Designing a minibinder against a bacterial acetyltransferase

The target was a ribosomal-protein-alanine N-acetyltransferase from Pseudomonadota, and the binder was a three-helix protein of 63 residues.

Target sequence: MILETERLSLRPLAARDAERLFPLLNDPEVMAHWDVPEIDDPDLVRVIVEGQVAEADAGKAMHWTIHTLAGDEFLGACDLSEIDRWHKRAEIGFMLGRGAWGQGYALEAMRSVVGYAATLGLRRLSARTHLGNLRSDALLEKLGFEEEGLLRGHVLRDGEHRDCRLFGLLL

Starting binder sequence: MTAQEIAKKILKLADELLDAKKMTEEEFKAIKLAIAEIYGKGTYESFKERLEKLLELVKKVYG

Co-folded model of the target and the binder:
Amino acid sequence: MILETERLSLRPLAARDAERLFPLLNDPEVMAHWDVPEIDDPDLVRVIVEGQVAEADAGKAMHWTIHTLAGDEFLGACDLSEIDRWHKRAEIGFMLGRGAWGQGYALEAMRSVVGYAATLGLRRLSARTHLGNLRSDALLEKLGFEEEGLLRGHVLRDGEHRDCRLFGLLL
Amino acid sequence: MTAQEIAKKILKLADELLDAKKMTEEEFKAIKLAIAEIYGKGTYESFKERLEKLLELVKKVYG
Repeated sequence: MILETERLSLRPLAARDAERLFPLLNDPEVMAHWDVPEIDDPDLVRVIVEGQVAEADAGKAMHWTIHTLAGDEFLGACDLSEIDRWHKRAEIGFMLGRGAWGQGYALEAMRSVVGYAATLGLRRLSARTHLGNLRSDALLEKLGFEEEGLLRGHVLRDGEHRDCRLFGLLL
Repeated sequence: MTAQEIAKKILKLADELLDAKKMTEEEFKAIKLAIAEIYGKGTYESFKERLEKLLELVKKVYG
């Protein structure tokens, strides 16, 4: 399903998108608040993207690439994951390349994803941020998410346990 | 070894087994999906430890 906004086109992820995603997944600043560190092997990125496509084919997730309408510039990716059709909930995620930050693109894209999730009959969205990820926290609050708790020691990365904030949105 | 180095080793081993016809394409795809799933989950479990277990499983089953 393609989603369009004022400035953006969100297109279903395809395996060939691994090449455009590699620079994002290889960037330590983009990956600073992700569960895994930056990835320096494009073949591994292809494996990860193939897995995301397989998840979407199985109905377990939906993954999009984000592009500008003007000029068709690739900006990043976003998703609904852990789709639970019985309990009518999913988790959201998003990632933009550094050149796309600070222009309201993530908020614009994720508003369309939230709206789409409502049309699917989902009742709840969740999101998880690493403690200290103020940009993502602010974005989630602007989308109407409310903090629901602290997940202490939720992620082990680089020998350190990191706490995460859990957010929820009722649709 | 870093978690990334373990993942690369799994892929290299699986590719060699596929080329030697000791692993089917369907089994190779399943190994790739297992790696992708490990990378996609944020849990208390060390994804490095999960990758180490996957490597040992591939060696045991196909070695």

The site on the target centred on a helix bearing hydrophobic Leu44, Val47 and Ile48, flanked by acidic Asp43 and Glu50. An acidic loop running from Asp35 to Asp41, which included Val36 and Ile39, led into this helix, and a strand carrying His154 and Leu156 lay nearby.

All structures here were computed, and every outcome came from evaluating those modelled interfaces, with nothing measured. Each trial mutated the binder and was compared with the reference, the best design up to that point, beginning with the starting sequence.

Trial 1, T43F+Y44L, was predicted to be deleterious. Binder Thr43 and Tyr44, both in a loop, had only grazed target His154, with Tyr44 also brushing Leu156. The more hydrophobic pair left no reliable model of the complex. Such light contacts did not explain the loss, and the two mutations could not be judged separately.

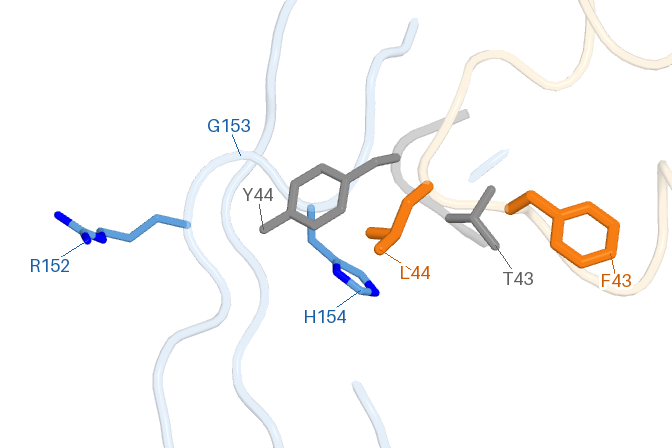
T43F+Y44L near target Arg152, Gly153 and His154, with old side chains in gray, new ones in orange and target residues in blue. Each close-up shows one of several predicted models, with close polar atoms joined by dashes; some don't hold up in repeat predictions, and the text doesn't count them.

In trial 2, Q4Y was predicted to be deleterious. Gln4, in the binder's first helix, had hydrogen-bonded to the backbone of target Glu38 and Asp40 while resting against Ile39 and Leu44. With tyrosine, the binder could not be placed with confidence. A glutamine amide can both donate and accept hydrogen bonds, and a rigid ring probably could not reproduce its fit to the loop.

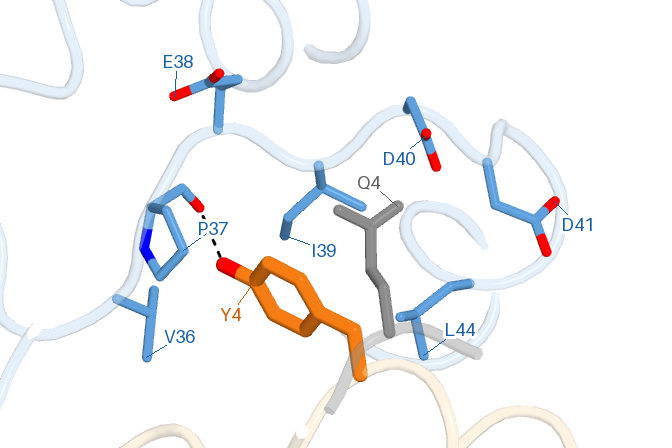
Q4Y beside the target loop from Val36 to Asp41, and Leu44.

Trial 3 tested K32F, and the prediction was strongly deleterious. Lys32, in the binder's second helix, had done two jobs, lying against target Val47 and forming a salt bridge with Glu50. No dependable binding arrangement emerged with phenylalanine, which offered hydrophobic surface but presumably failed to replace the positive charge.

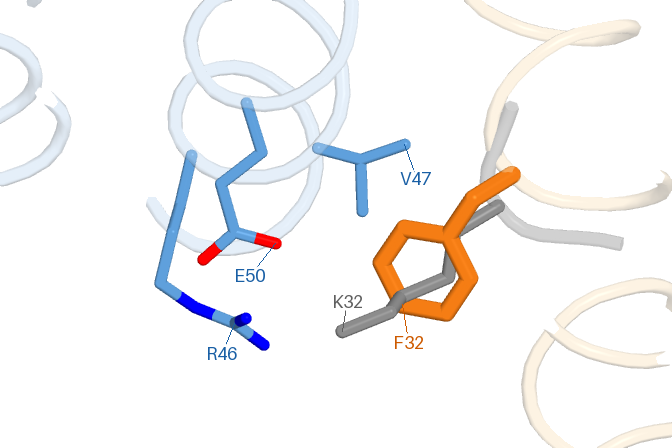
K32F with target Arg46, Val47 and Glu50.

A7L+Y39L, in trial 4, was predicted to be highly deleterious. Binder Ala7, in the first helix, had touched target Leu44, while Tyr39, in the second, had covered Val36, Leu44 and Ile48. The mutant's placement was uncertain. Leucine may have been too large at the first position, too small at the second, or both.

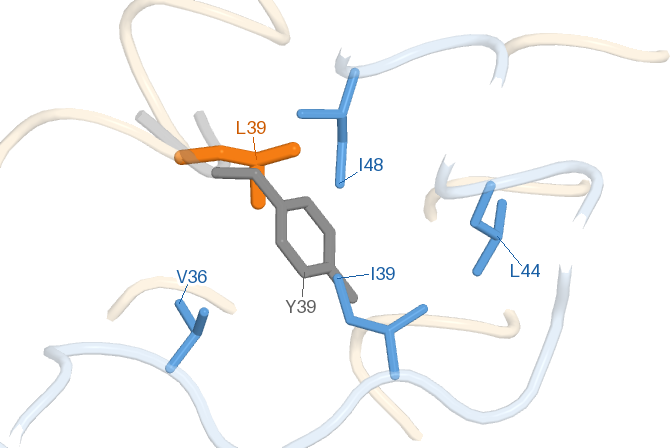
Y39L with target Val36, Ile39, Leu44 and Ile48.

For trial 5, I35W, the predicted effect was severely deleterious. Ile35, in the binder's second helix, had sat against target Val47, and tryptophan yielded no convincing complex. Both side chains are hydrophobic, so size and shape were the likely problem: a broad indole could hold the two helices apart.

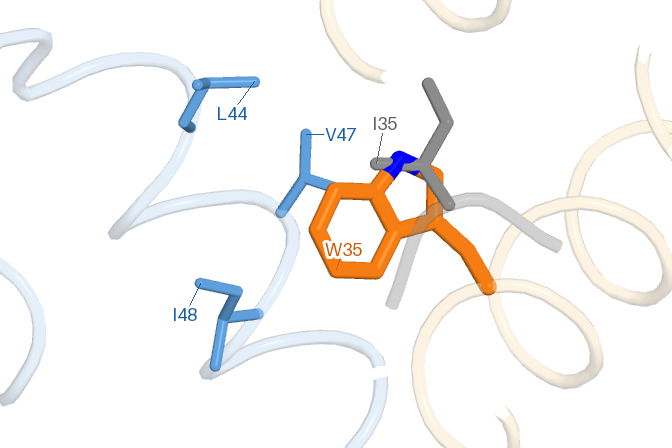
I35W facing target Leu44, Val47 and Ile48.

Trial 6 introduced A36V+Y39L, which was predicted to be strongly deleterious. Binder Ala36, also in the second helix, had lain against target Val47, and this mutant too lacked a reliable placement. Y39L had now appeared in two large losses, suggesting that the ring mattered. Each time, however, a neighbouring interface alanine had also been enlarged, so crowding remained an alternative explanation.

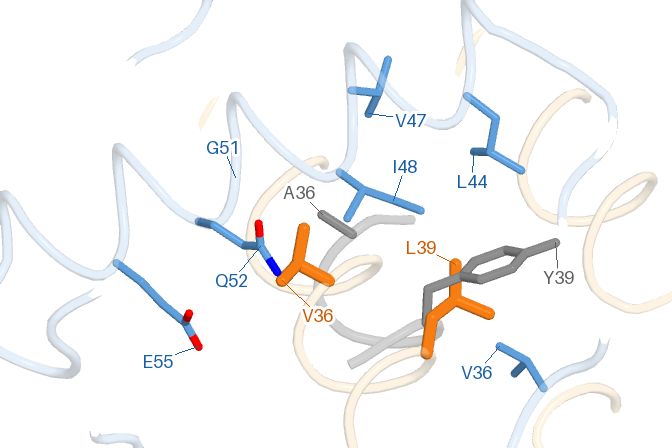
A36V+Y39L with target Val36, Leu44, Val47, Ile48 and Gly51.

In trial 7, G40S was predicted to be beneficial. Gly40, in the binder's second helix, had made no persistent contact, whereas serine just reached target Glu55. Elsewhere, binder Ser46 came to rest on target Leu156. These gains were small, so serine may also have helped by restricting a flexible stretch of backbone. The G40S design became the reference.

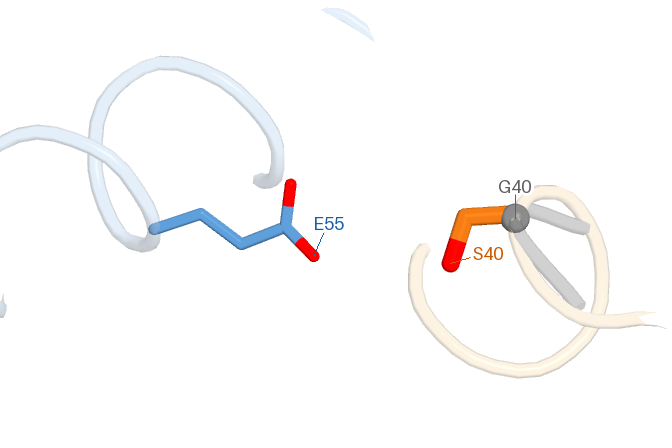
G40S near target Glu55.

Trial 8, S46Y, gave a deleterious prediction. Ser46, in the binder loop before the third helix, had touched target Leu156, but tyrosine found no lasting partner. Binder Ala36 settled against target Val47, while binder Gln4 lost a hydrogen bond that the reference made to the backbone of target Asp41. These distant changes suggested that the larger residue shifted the binder slightly without adding useful surface.

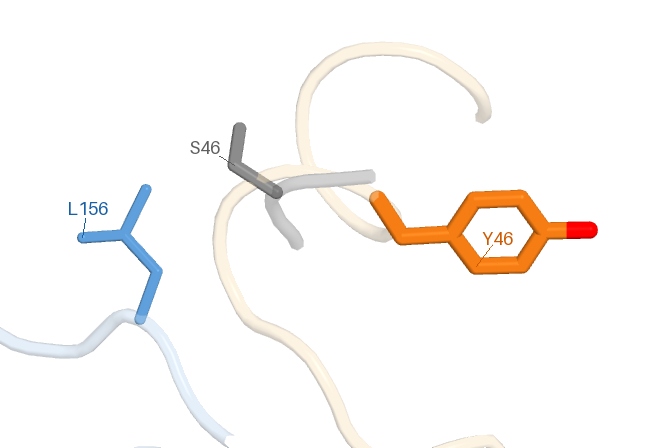
S46Y near target Leu156.

The pair in trial 9, T43Q+F47Y, was predicted to be deleterious. Glutamine at binder position 43 gave up the threonine's faint contact with target His154. Phe47, in the binder's third helix, had lain on target Val36 and Pro37, and tyrosine kept only Val36. The bond from binder Gln4 to target Asp41 also disappeared. The interface was thinner, though neither mutation could be singled out.

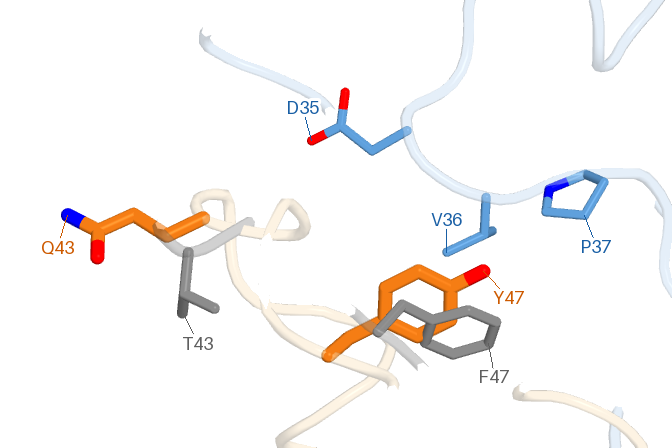
T43Q+F47Y with target Asp35, Val36 and Pro37.

Trial 10 combined A36I+Y39F, with a predicted effect that was highly deleterious. In the reference, binder Ala36 skimmed target Val47, Ile48 and Gly51, and binder Tyr39 spanned target Val36, Ile39, Leu44 and Ile48. The mutant had no trustworthy docked structure. Keeping a ring at position 39 was therefore not enough in this combination. Branched isoleucine, like valine earlier, may have crowded the target helix, although the missing tyrosine hydroxyl could also have mattered.

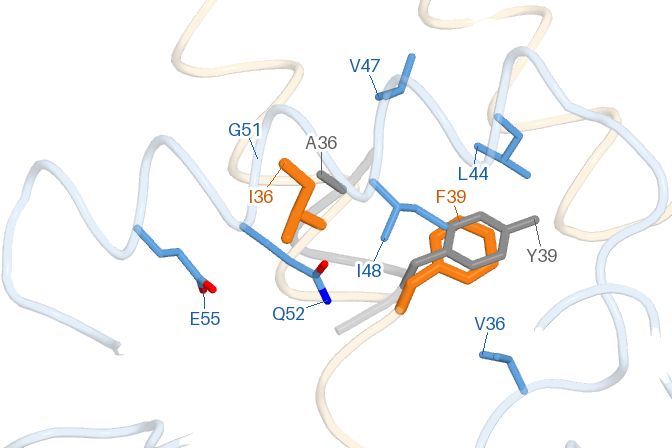
A36I+Y39F with target Val36, Leu44, Val47, Ile48 and Gly51.

In trial 11, Q4F was predicted to be strongly deleterious. Binder Gln4 had been hydrogen-bonding to the backbone of target Asp40 and Asp41 and touching Ile39 and Leu44. Phenylalanine has no polar side-chain group to offer that backbone, and the complex could not be modelled confidently. As with tyrosine, losing the amide was a plausible cause.

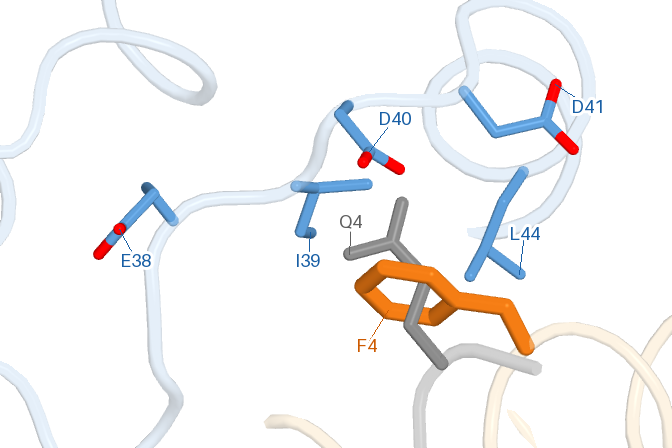
Q4F with target Glu38, Ile39, Asp40, Asp41 and Leu44.

K32R, the mutation of trial 12, was predicted to be beneficial. Arginine preserved the lysine's contact with target Val47 and its salt bridge to Glu50, and added a second bridge to Asp43. Its long reach and broad guanidinium group probably let it serve both acids, which uncharged phenylalanine could not do.

Binder Leu11 and Ala36 also gained contacts with target Leu44 and Val47, respectively. There were costs: binder Asp15 approached the like-charged target Asp43, and binder Gln4, Tyr39 and Ser46 lost their respective contacts with target Asp41, Ile39 and Leu156. Those contacts were evidently dispensable here. K32R joined G40S in the reference.

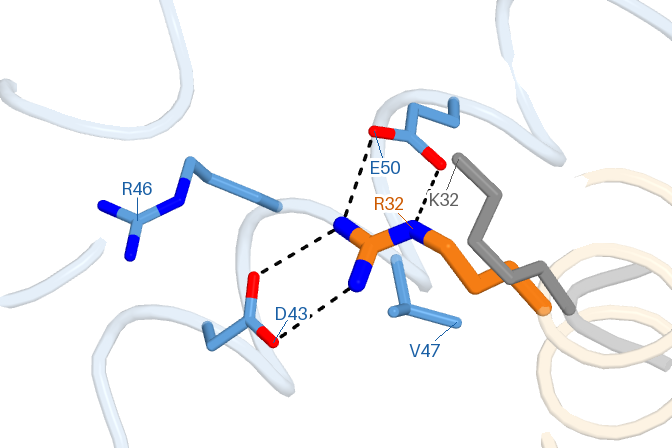
K32R with target Asp43, Arg46, Val47 and Glu50.

Trial 13 repeated Q4Y on this reference, and it was predicted to be severely deleterious. This time the contacts could be examined. Tyrosine lay against target Pro37, Glu38, Ile39 and Leu44 and hydrogen-bonded to the Pro37 backbone, but the glutamine's bonds to the Glu38 and Asp40 backbone were gone. Wider packing apparently did not compensate for those particular hydrogen bonds, a reading consistent with both aromatic substitutions.

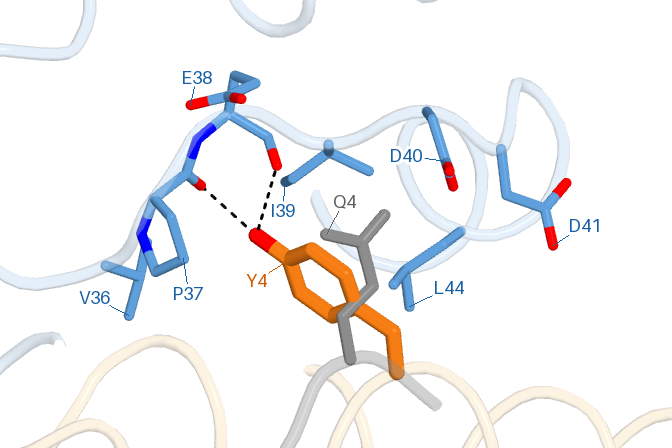
Q4Y with target Pro37, Glu38, Ile39, Asp40 and Leu44.

Trial 14, K8Q+F47Y, was predicted to be neutral. Lys8, in the binder's first helix, had formed a salt bridge with target Asp40 and touched Asp41. Glutamine lost the bridge but hydrogen-bonded to Asp41, while binder Tyr47 added target Pro37 to the existing Val36 contact.

Around them, binder Gln4 switched a backbone bond from target Glu38 to Asp41, and binder Tyr39 and Ser46 recovered target Ile39 and Leu156. Binder Leu11 left target Leu44, and binder Asp15 moved away from target Asp43. Gains and losses seemed to cancel, and neither mutation was kept.

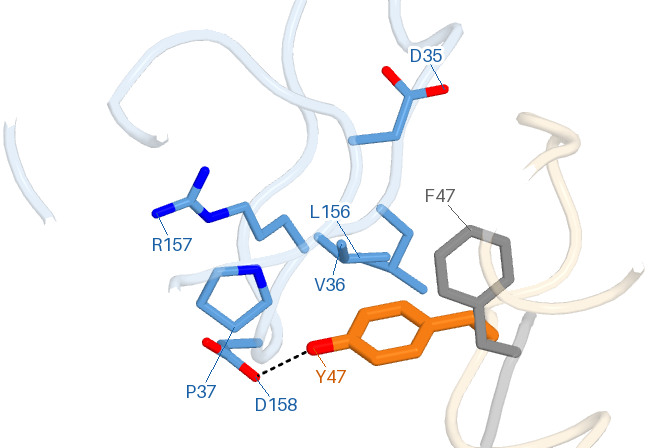
F47Y with target Asp35, Val36, Pro37 and Leu156.

For G42N+F47Q, in trial 15, the prediction was beneficial. Gly42, in a binder loop, had barely reached target Asp35, whereas asparagine hydrogen-bonded to it. Glutamine at binder position 47 only grazed target Asp35 and Val36, giving up the phenylalanine's firmer contact with Val36, and binder Tyr44 lost a contact with target His154. The new hydrogen bond was an attractive explanation, but removing a ring from this acidic edge may also have helped. Both mutations entered the reference.

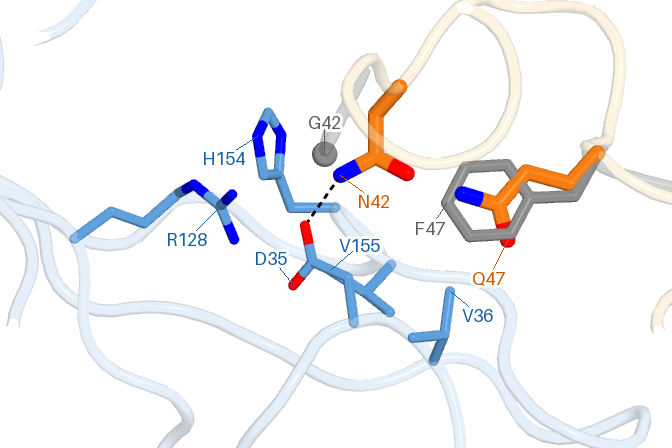
G42N+F47Q with target Asp35, Val36, Arg128, His154 and Val155.

Trial 16 paired M23I+V61R and was predicted to be neutral. Binder position 23 lay in a loop and position 61 in the third helix, and neither engaged the target steadily before or after mutation. That fitted the unchanged outcome, and the reference stayed as it was.

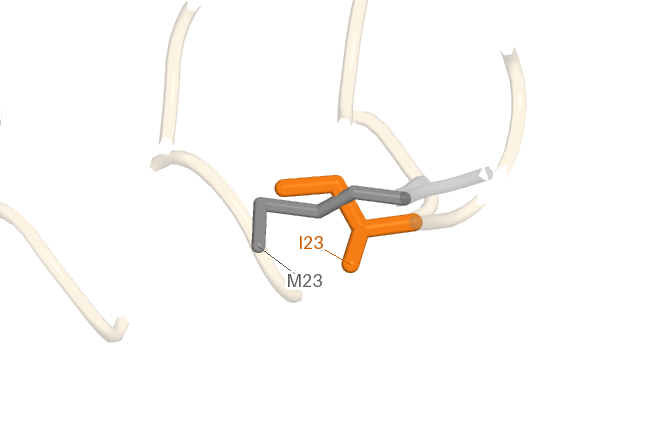
M23I, with no target residue close enough to be drawn.

In trial 17, Q47K+L57E was predicted to be beneficial. Lysine at binder position 47 restored packing against target Val36, presumably through its hydrocarbon stem. Its charge may have suited the acidic loop, although no salt bridge appeared. Position 57, in the binder's third helix, had no steady target contact as either leucine or glutamate. The contacts pointed toward Lys47, but an indirect contribution from Glu57 could not be excluded. Both were kept.

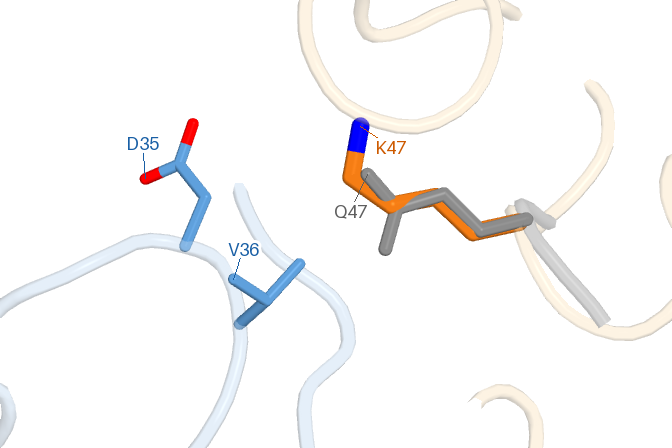
Q47K with target Asp35 and Val36.

This design was the best overall, carrying K32R+G40S+G42N+F47K+L57E relative to the start. Its predicted binding was far better than that of the starting design, and its interface was modelled with confidence. It also showed a salt bridge between the unmutated binder Lys41 and target Glu82.

Final binder sequence: MTAQEIAKKILKLADELLDAKKMTEEEFKAIRLAIAEIYSKNTYESKKERLEKLLEEVKKVYG

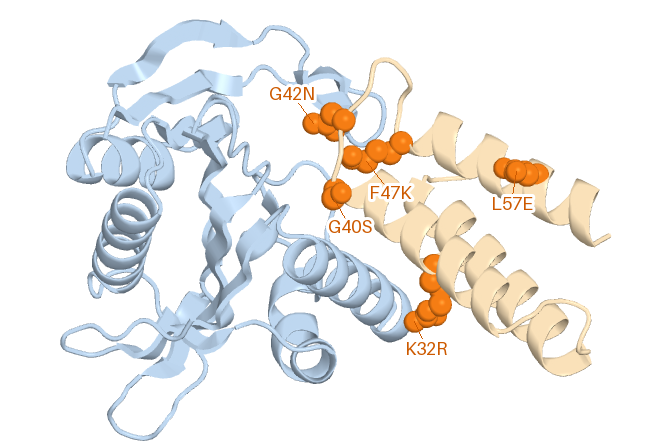
The final complex, with the target in pale blue, the binder in pale orange and side chains that differ from the start as orange spheres.

Overall, the predictions favored a closely fitted hydrophobic centre. Binder Ala7, Leu11, Ile35, Ala36 and Tyr39 together covered target Val36, Leu44, Val47 and Ile48. Small residues at 7 and 36 and tyrosine at 39 were best retained, although these were only changed in pairs, and position 35 favored isoleucine over tryptophan.

Around that centre, the predictions favored polar and positive side chains: binder Gln4 for the backbone of the target's acidic loop, Arg32 for target Asp43 and Glu50, and Asn42 for target Asp35. Binder serine at 40 and lysine at 47 also suited the site, with the evidence for positions 42 and 47 coming from paired mutations. Binder Lys8 supplied a salt bridge to target Asp40, though glutamine was tolerated there alongside F47Y. The changes to avoid were aromatic rings at binder positions 4, 32 and 46 and added bulk against the target helix.